Mutations in a minibinder against a Methanobacterium protein

The target was a nuclease-related domain-containing protein from Methanobacterium.

Target sequence: MYNDVNLPGKRGNIDHVVIGPTGIYVIETKNYSGSYRIKGNEWLYHKHGKYKKLKNNPGTQVRRNTVHLINFLNEKGISTKNTWITSLVAFICPDFKVLQTPQTYKVLLPQTVTDYILKGKKEANMNLLGRAALELEPNCVELTFVK

Starting minibinder sequence: QTITADDIRVERDGDTVTVTVAGVSVRLKLNEDQQQVIRYLRPNDDGGWEPTDDPDGAVSILVSLLADDGVVIVEIFNVDDDDADAQVFLYQLQ

The two are predicted to dock like this:
Amino acid sequence: MYNDVNLPGKRGNIDHVVIGPTGIYVIETKNYSGSYRIKGNEWLYHKHGKYKKLKNNPGTQVRRNTVHLINFLNEKGISTKNTWITSLVAFICPDFKVLQTPQTYKVLLPQTVTDYILKGKKEANMNLLGRAALELEPNCVELTFVK
Amino acid sequence: QTITADDIRVERDGDTVTVTVAGVSVRLKLNEDQQQVIRYLRPNDDGGWEPTDDPDGAVSILVSLLADDGVVIVEIFNVDDDDADAQVFLYQLQ
Repeated sequence: MYNDVNLPGKRGNIDHVVIGPTGIYVIETKNYSGSYRIKGNEWLYHKHGKYKKLKNNPGTQVRRNTVHLINFLNEKGISTKNTWITSLVAFICPDFKVLQTPQTYKVLLPQTVTDYILKGKKEANMNLLGRAALELEPNCVELTFVK
Repeated sequence: QTITADDIRVERDGDTVTVTVAGVSVRLKLNEDQQQVIRYLRPNDDGGWEPTDDPDGAVSILVSLLADDGVVIVEIFNVDDDDADAQVFLYQLQ
């Protein structure tokens, strides 16, 4: 697992990237107070007696970070067309409910993330995974400590 | 300048799904596993869009085919702005 991944080009940090037998995972960790409802790709939060659309929700953030990883790998000559990169939001919130499951990412409790990854479909292209890991390793070592 | 639903066309011909975003096309195959393909568009001088190989100064178009569900999802990101919302369009294949 690669923590605090900063990719070249001064984009934002990726909280975690996991590369393993079941593929590549981009993980965004969020711990929010308050009340949230997740409706497909929209997040609603409770404020002043009603639910409002949350801008730049954690799902948007994890998908943007997935695009950053895709761009990085493709720039290094690693094609991602046939290797699905899975986007996960590890979410802690005292009051949340998924009304409609998001289509391009999964919202999980942090303690279930490892099991979800291990139960994934085995990746057929292990050479691609090895190349991706080698390219990511220098960026994680340089950026894994939080200042 | 914003890509709208009028800029997006999804067409199926047999096992081939063609997704066109502002004149730029991506071909995906229903007989393969899940696929995602990225393209880049930048504004042109005429108020339209043009393709580019450079993600800087462009919007990133991530096209995902969920073959088992028969769904195409088009996600549009300005990767230069980490605070911006993304546009998400969902198409159910017939």

All structures and changes in binding described here were predicted by computation, and none was measured.

The first design, S60T+V79D, scored below the starting sequence. The binder's Ser60 had grazed target Val67 and Asn71, and threonine grazed only Val67. The backbone of binder loop residue Val79 had hydrogen-bonded to target Arg11, whereas aspartate found no lasting partner. Binder Leu62 also lost its packing against target Ile70. The start remained the parent sequence, meaning the best so far, on which the next mutations were made.

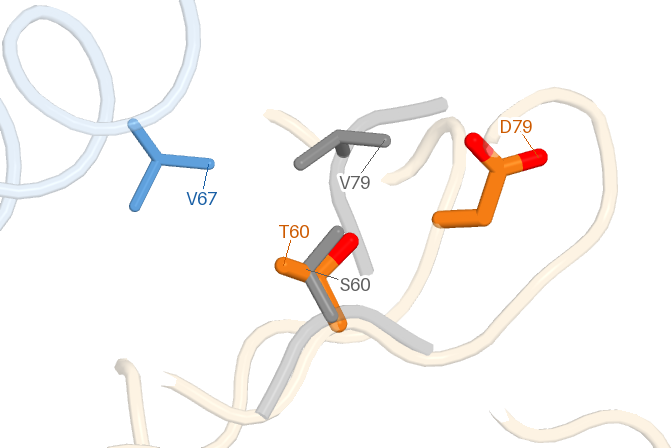
S60T and V79D with target Val67, the old binder laid onto the new pose, with old side chains gray, new ones orange and target residues blue. In every panel, a dashed line is a polar contact in that particular model; the discussion ignores those that don't recur across predictions.

With Y40H+E75T, predicted affinity fell steeply. In the parent sequence, Tyr40 packed against target Asn71 and hydrogen-bonded to it, while Glu75 formed a salt bridge with target Arg63 and a hydrogen bond with target Thr104. The mutant could not be placed reliably on the target. Both replacements were shorter and threonine lacked the charge, so either could have broken a polar anchor.

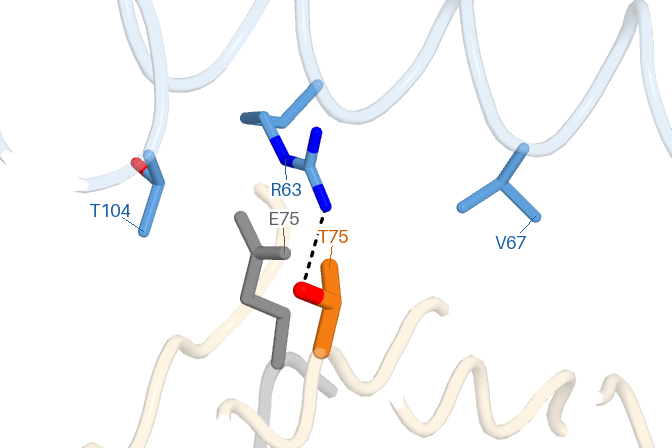
E75T beside target Arg63, Val67 and Thr104.

S64W+D83L was computed to be strongly unfavorable. The binder's small Ser64 had rested against target Trp84, and tryptophan reached target Arg63 and Thr104 as well. However, binder Ile38 and Leu62 lost their packing on target Val67, suggesting that the large ring wedged the surfaces apart. In the binder's loop, Leu83 lacked aspartate's faint contact with target Asn56, and binder Asp82 lost its backbone hydrogen bond to that residue.

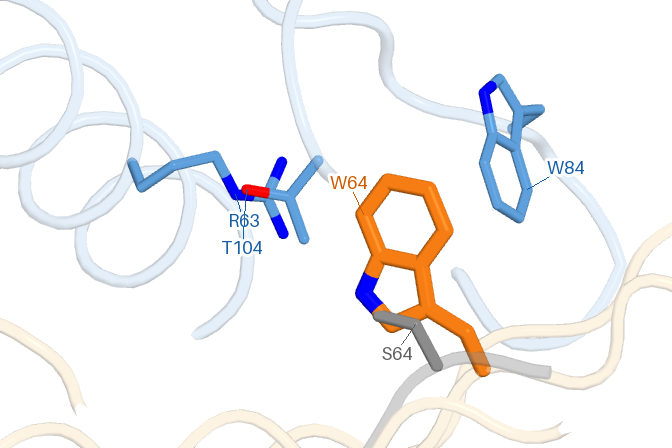
S64W among target Arg63, Trp84 and Thr104.

The predicted effect of Q36E+S64V was large and negative. Binder Gln36 and Ser64 had both lain against target Trp84, and Gln36 also hydrogen-bonded to the backbone of target Ile85. No dependable arrangement emerged for the mutant. Glutamate lacks the hydrogen bond donor of glutamine, which offered one explanation, although the branched valine could also have interfered.

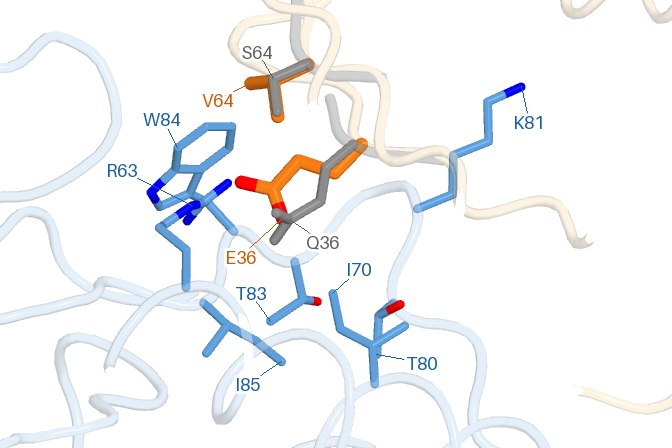
Q36E and S64V laid onto the earlier design's pose, with target Arg63, Ile70, Trp84 and Ile85 among the residues drawn.

Predicted affinity fell with I38V+A86G. Valine at binder position 38 kept isoleucine's packing against Val67 and Ile70 on the target helix, and glycine, like alanine, only brushed target Thr60. Binder Gln36 gained packing on target Ile70 as binder Leu62 lost it, and binder Ser64 and Glu75 gained contacts with target Arg63. These contacts did not explain the decline, though glycine may have made the loop more flexible.

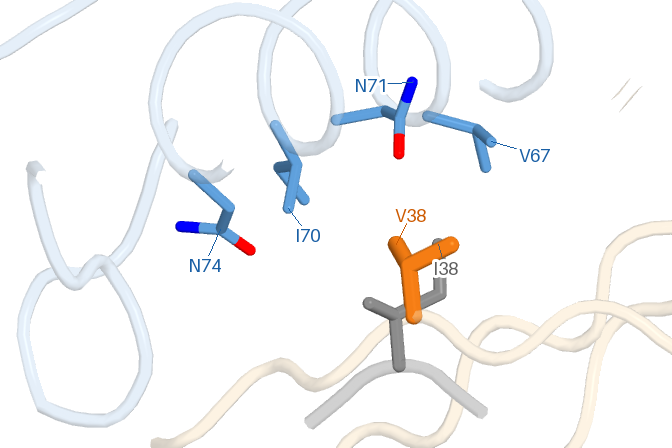
I38V facing target Val67, Ile70, Asn71 and Asn74.

V79D+D85Y scored far below the parent sequence. This time binder Asp79 formed a salt bridge with target Lys10, replacing the backbone bond to target Arg11. Binder Asp85 had packed against target Lys55 and hydrogen-bonded to the backbone of target Asn56, but tyrosine merely skimmed target Thr60 and Arg64. Binder Asp82 also lost its backbone bonds to target Asn56 and Arg64. The new charge pair apparently could not make up for a loosened loop.

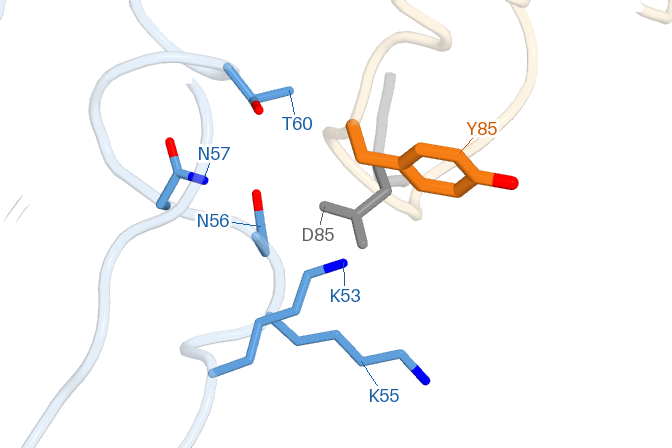
D85Y near target Lys53, Lys55, Asn56 and Thr60.

For Q36M+S60M, the predicted effect was strongly negative. Binder Met36 lay against target Ile70, Trp84 and Ile85 without glutamine's hydrogen bond to the Ile85 backbone. Binder Met60 packed against target Val67, which serine had hardly reached. Despite some gains elsewhere, the binder's Leu62, Phe77 and Asp85 lost packing on target Ile70, Val67 and Lys55, respectively. The added hydrophobic bulk seemed to compete with existing contacts.

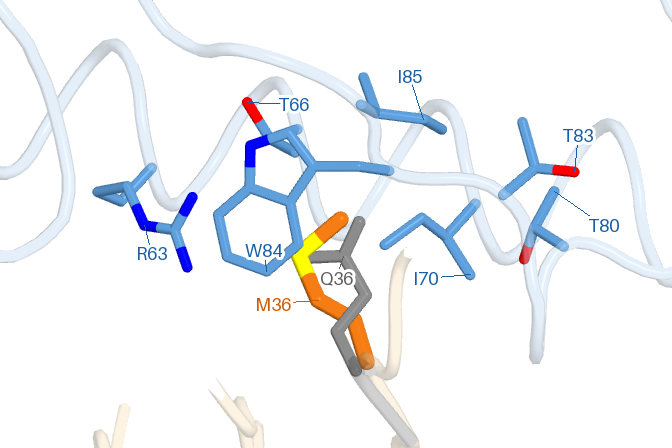
Q36M with target residues including Ile70, Trp84 and Ile85.

E32K+L62I brought a large fall in predicted affinity. Binder Lys32 gained a hydrogen bond to the backbone of target Asn82, which glutamate had only grazed. Binder Leu62 had spanned target Val67 and Ile70, but isoleucine held only Val67, and binder Ile38 lost its own packing there. Isoleucine branches closer to the backbone than leucine, and that shape may have fitted the helix poorly.

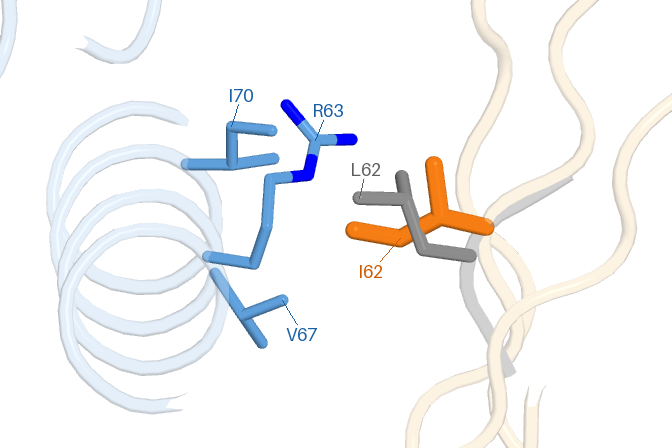
L62I opposite target Arg63, Val67 and Ile70.

The next design, L62D+E75K, was computed to be highly unfavorable. Its placement was uncertain, leaving only the old contacts to reason from. Aspartate put a charge where binder Leu62 had met the hydrophobic Val67 and Ile70 of the target. Lysine reversed the charge facing target Arg63, probably turning attraction into repulsion.

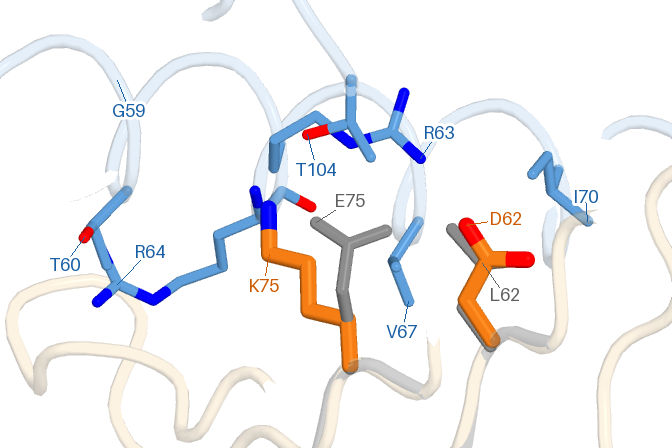
L62D and E75K laid onto the earlier design's pose, near target Arg63, Val67, Ile70 and Thr104.

E32M+E75L scored far below the parent sequence and gave no reliable model of the complex. Binder Glu32 had made only marginal contact with target Asn82, whereas binder Glu75 had bonded to target Arg63 and Thr104. Leucine could supply neither the salt bridge nor the hydrogen bond, making E75L the likelier cause.

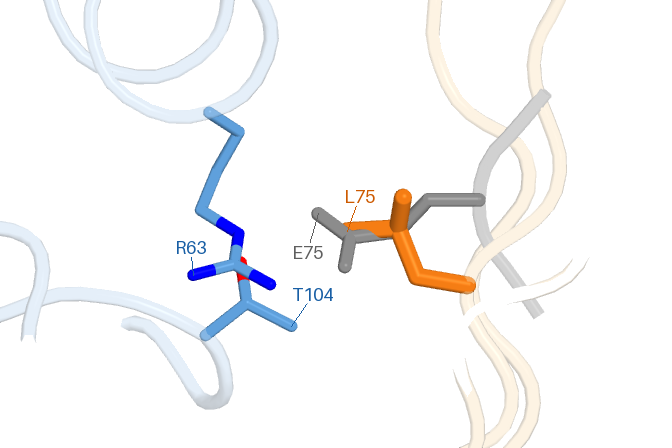
E75L with target Arg63 and Thr104.

When the mutations were L62M+E75L, predicted affinity fell sharply, and the binder again found no trustworthy position. Methionine preserved the hydrophobic character that binder Leu62 had presented to target Val67 and Ile70, but the acidic partner of target Arg63 was missing. Threonine, lysine and leucine at binder position 75 had now all accompanied large losses. This pointed to a need for the glutamate, although it was never changed alone.

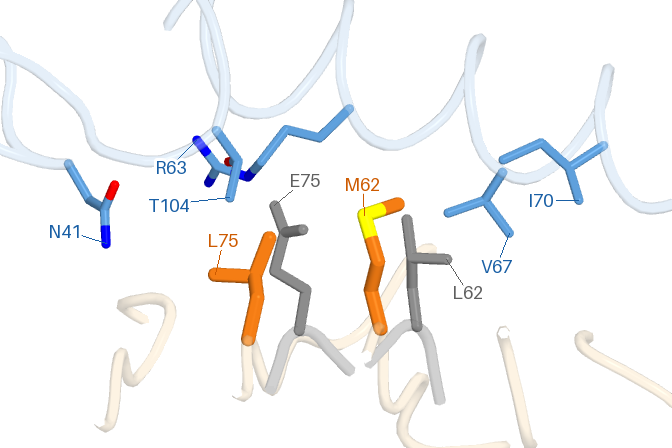
L62M and E75L with target Asn41, Arg63, Val67, Ile70 and Thr104.

Q36H+D85N had a strongly negative predicted effect, with no convincing bound arrangement. Binder Gln36 and Asp85 had hydrogen-bonded to the target backbone at Ile85 and Asn56, respectively. Both replacements were polar, but histidine changed the reach and geometry of one side chain and asparagine removed the charge of the other. Polarity alone was apparently not enough in at least one of these places.

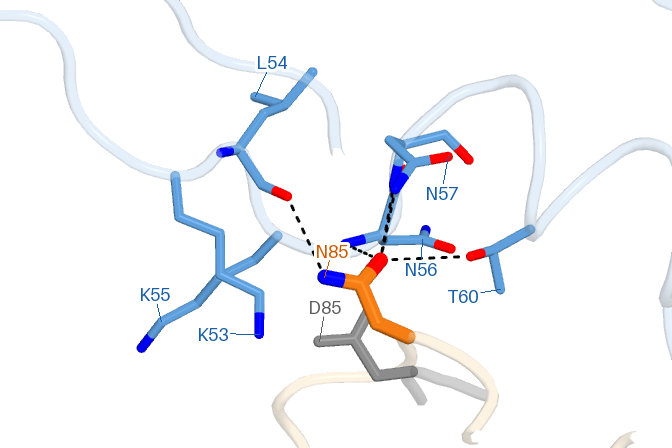
D85N alongside target residues Lys53 to Asn57 and Thr60.

Q35W+F77W was computed to be very unfavorable. Binder Gln35 had only skirted target Lys81, Asn82 and Trp84, while binder Phe77 sat against Arg63, Arg64 and Val67 of the target helix. The mutant could not be positioned with confidence. Tryptophan may have been too large for the phenylalanine site, though its effect at position 35 could not be separated out.

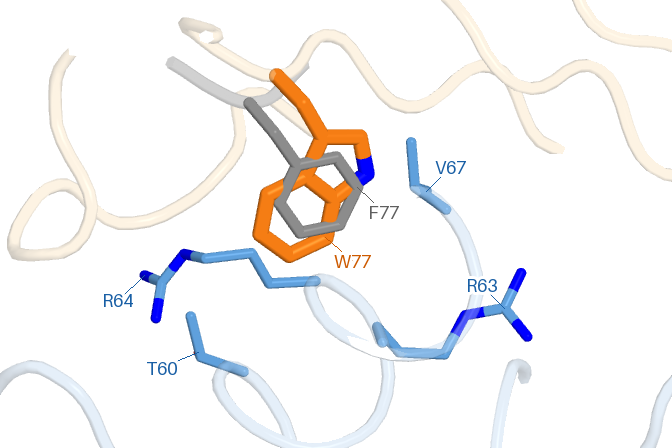
F77W against target Thr60, Arg63, Arg64 and Val67.

With I38V+L90E, predicted affinity rose, and this design became the parent sequence. Binder Val38 kept the packing on target Val67 and Ile70 and added Asn71. Binder Glu90 hydrogen-bonded to target Gln103, where leucine had simply packed. Binder Gln36 and Ser64 gained hydrogen bonds to target Arg63, Gln36 replaced binder Leu62 against target Ile70, and binder Val37 lost its packing on target Lys81. Since I38V had scored below the start when paired with A86G, the accompanying mutation evidently mattered. A polar partner for target Gln103 may have helped, but L90E was not tested alone.

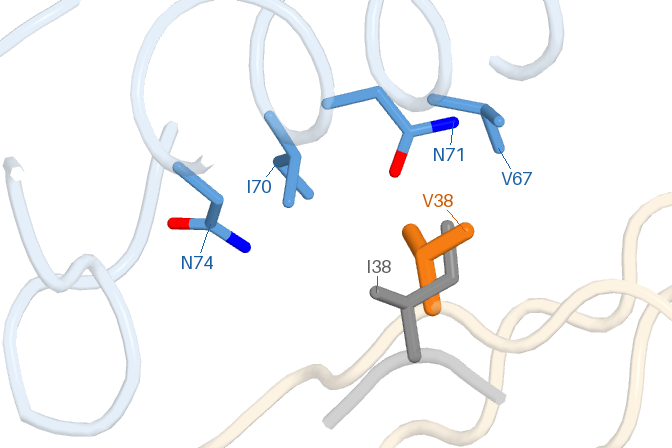
I38V beside target Val67, Ile70, Asn71 and Asn74.

L62V+L65F scored below this new parent sequence. Binder Leu62 had packed against target Val67, and the shorter valine scarcely reached it or target Arg63. Binder Val38 also lost its packing on target Val67, binder Ser64 its bond to target Arg63, and binder Phe77 its packing on target Thr60. Phenylalanine at binder position 65 only grazed target Trp84, as leucine had, so thinner coverage of the helix seemed the better explanation.

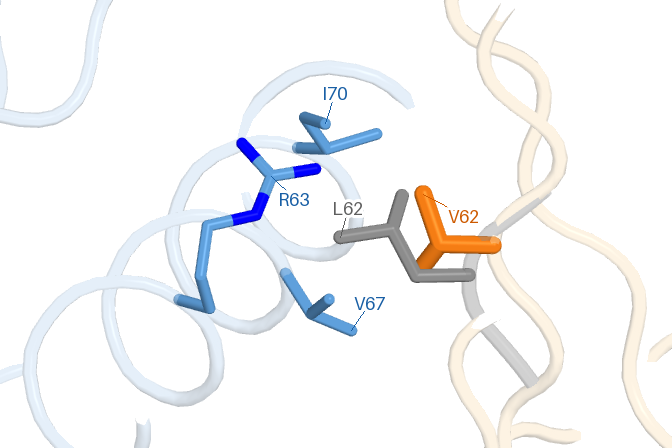
L62V facing target Arg63, Val67 and Ile70.

The predicted effect of L65A+D85S was negative. Alanine gave up the binder's faint contact from position 65 to target Trp84. In this parent sequence, Asp85 formed a salt bridge with target Lys53 in addition to its contacts with target Lys55 and Asn56, and serine kept only the packing on Lys55. New contacts from binder Arg27 and Val37 to target Lys81 apparently did not offset the lost polar bonds.

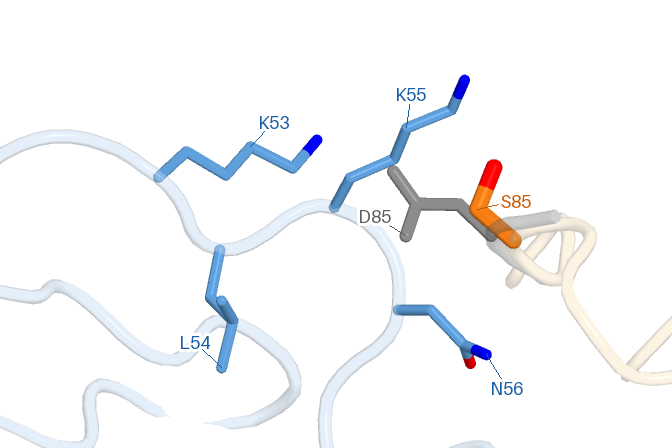
D85S near target Lys53, Leu54, Lys55 and Asn56.

L65Q+L66E was computed to be unfavorable. Binder position 65 stayed at the fringe of target Trp84. Binder Leu66 had packed against both Trp84 and Gln103 of the target, but glutamate retained only Trp84, and binder Phe77 lost its packing on target Thr60. A charged group was probably a poorer neighbor than leucine for the tryptophan ring.

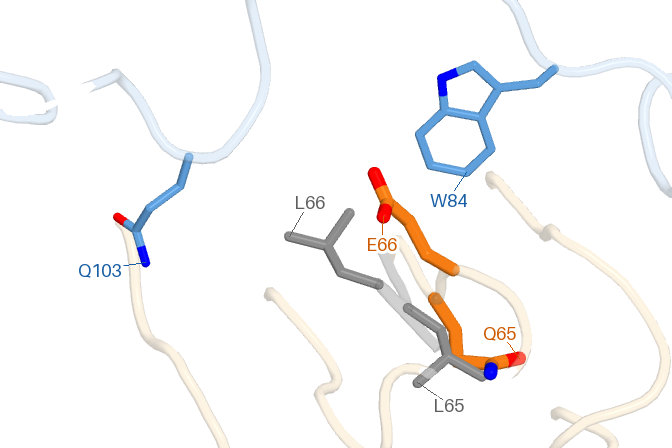
L65Q and L66E with target Trp84 and Gln103.

Q34R+I73V scored above the parent sequence, and both mutations were kept. Binder Arg34 lay against target Trp84 as glutamine had, and arginine's flat, positive end group generally suits an aromatic ring. Binder Val73 packed against target Gln103 and Thr104, where isoleucine in the parent sequence had met only Thr104. Binder Glu90 lost its hydrogen bond to target Gln103, so that bond seemed dispensable. Either mutation could have produced the gain.

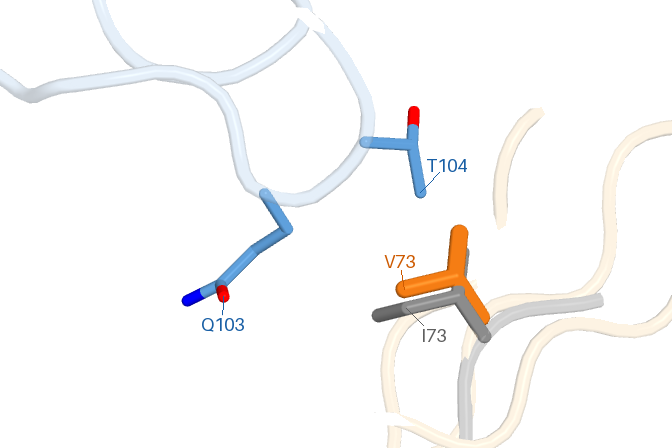
I73V next to target Gln103 and Thr104.

This design, carrying Q34R+I38V+I73V+L90E, was the best overall. It scored above the starting sequence, and its interface was predicted with confidence.

Final minibinder sequence: QTITADDIRVERDGDTVTVTVAGVSVRLKLNEDRQQVVRYLRPNDDGGWEPTDDPDGAVSILVSLLADDGVVVVEIFNVDDDDADAQVFEYQLQ

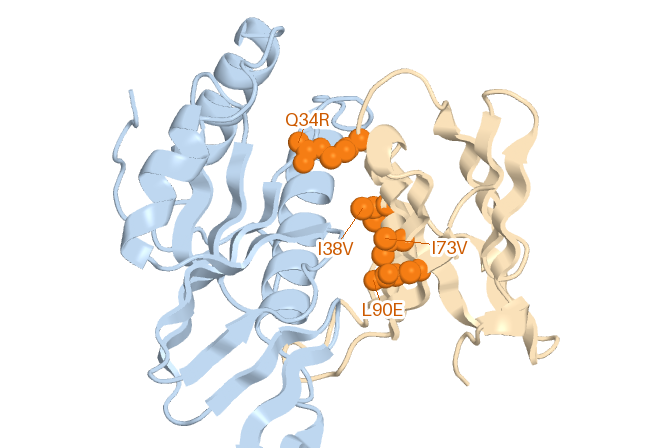
The whole final complex, with the target pale blue, the binder pale orange and the side chains that differ from the start as orange spheres.

The predictions favored a binder whose strands covered the target helix with closely fitting hydrophobic side chains. Binder Val38, Leu62 and Phe77 gathered around target Val67, with Val38 also reaching target Ile70. Target Trp84 was met by the binder's long Arg34, amide-bearing Gln36, small Ser64 and hydrophobic Leu66, while the compact binder Val73 lay against target Gln103 and Thr104.

They also favored specific polar partners, most clearly binder Glu75 for target Arg63 and Thr104. Binder Gln36 bonded to target Arg63 and the Ile85 backbone, binder Tyr40 to target Asn71, and binder Asp33 to target Lys121. The binder's loop held target Asn56 and Arg64 through its own backbone and an aspartate at position 85.

Because mutations came in pairs, the lessons for single positions remained inferences. On the binder, the predictions argued against replacing Glu75, Gln36, Leu62 or Asp85, against tryptophan at 64 or 77, and against an acidic residue at 66 or 79. Both gains in predicted affinity left those positions intact and combined a trim from isoleucine to valine with a new charged residue elsewhere in the interface.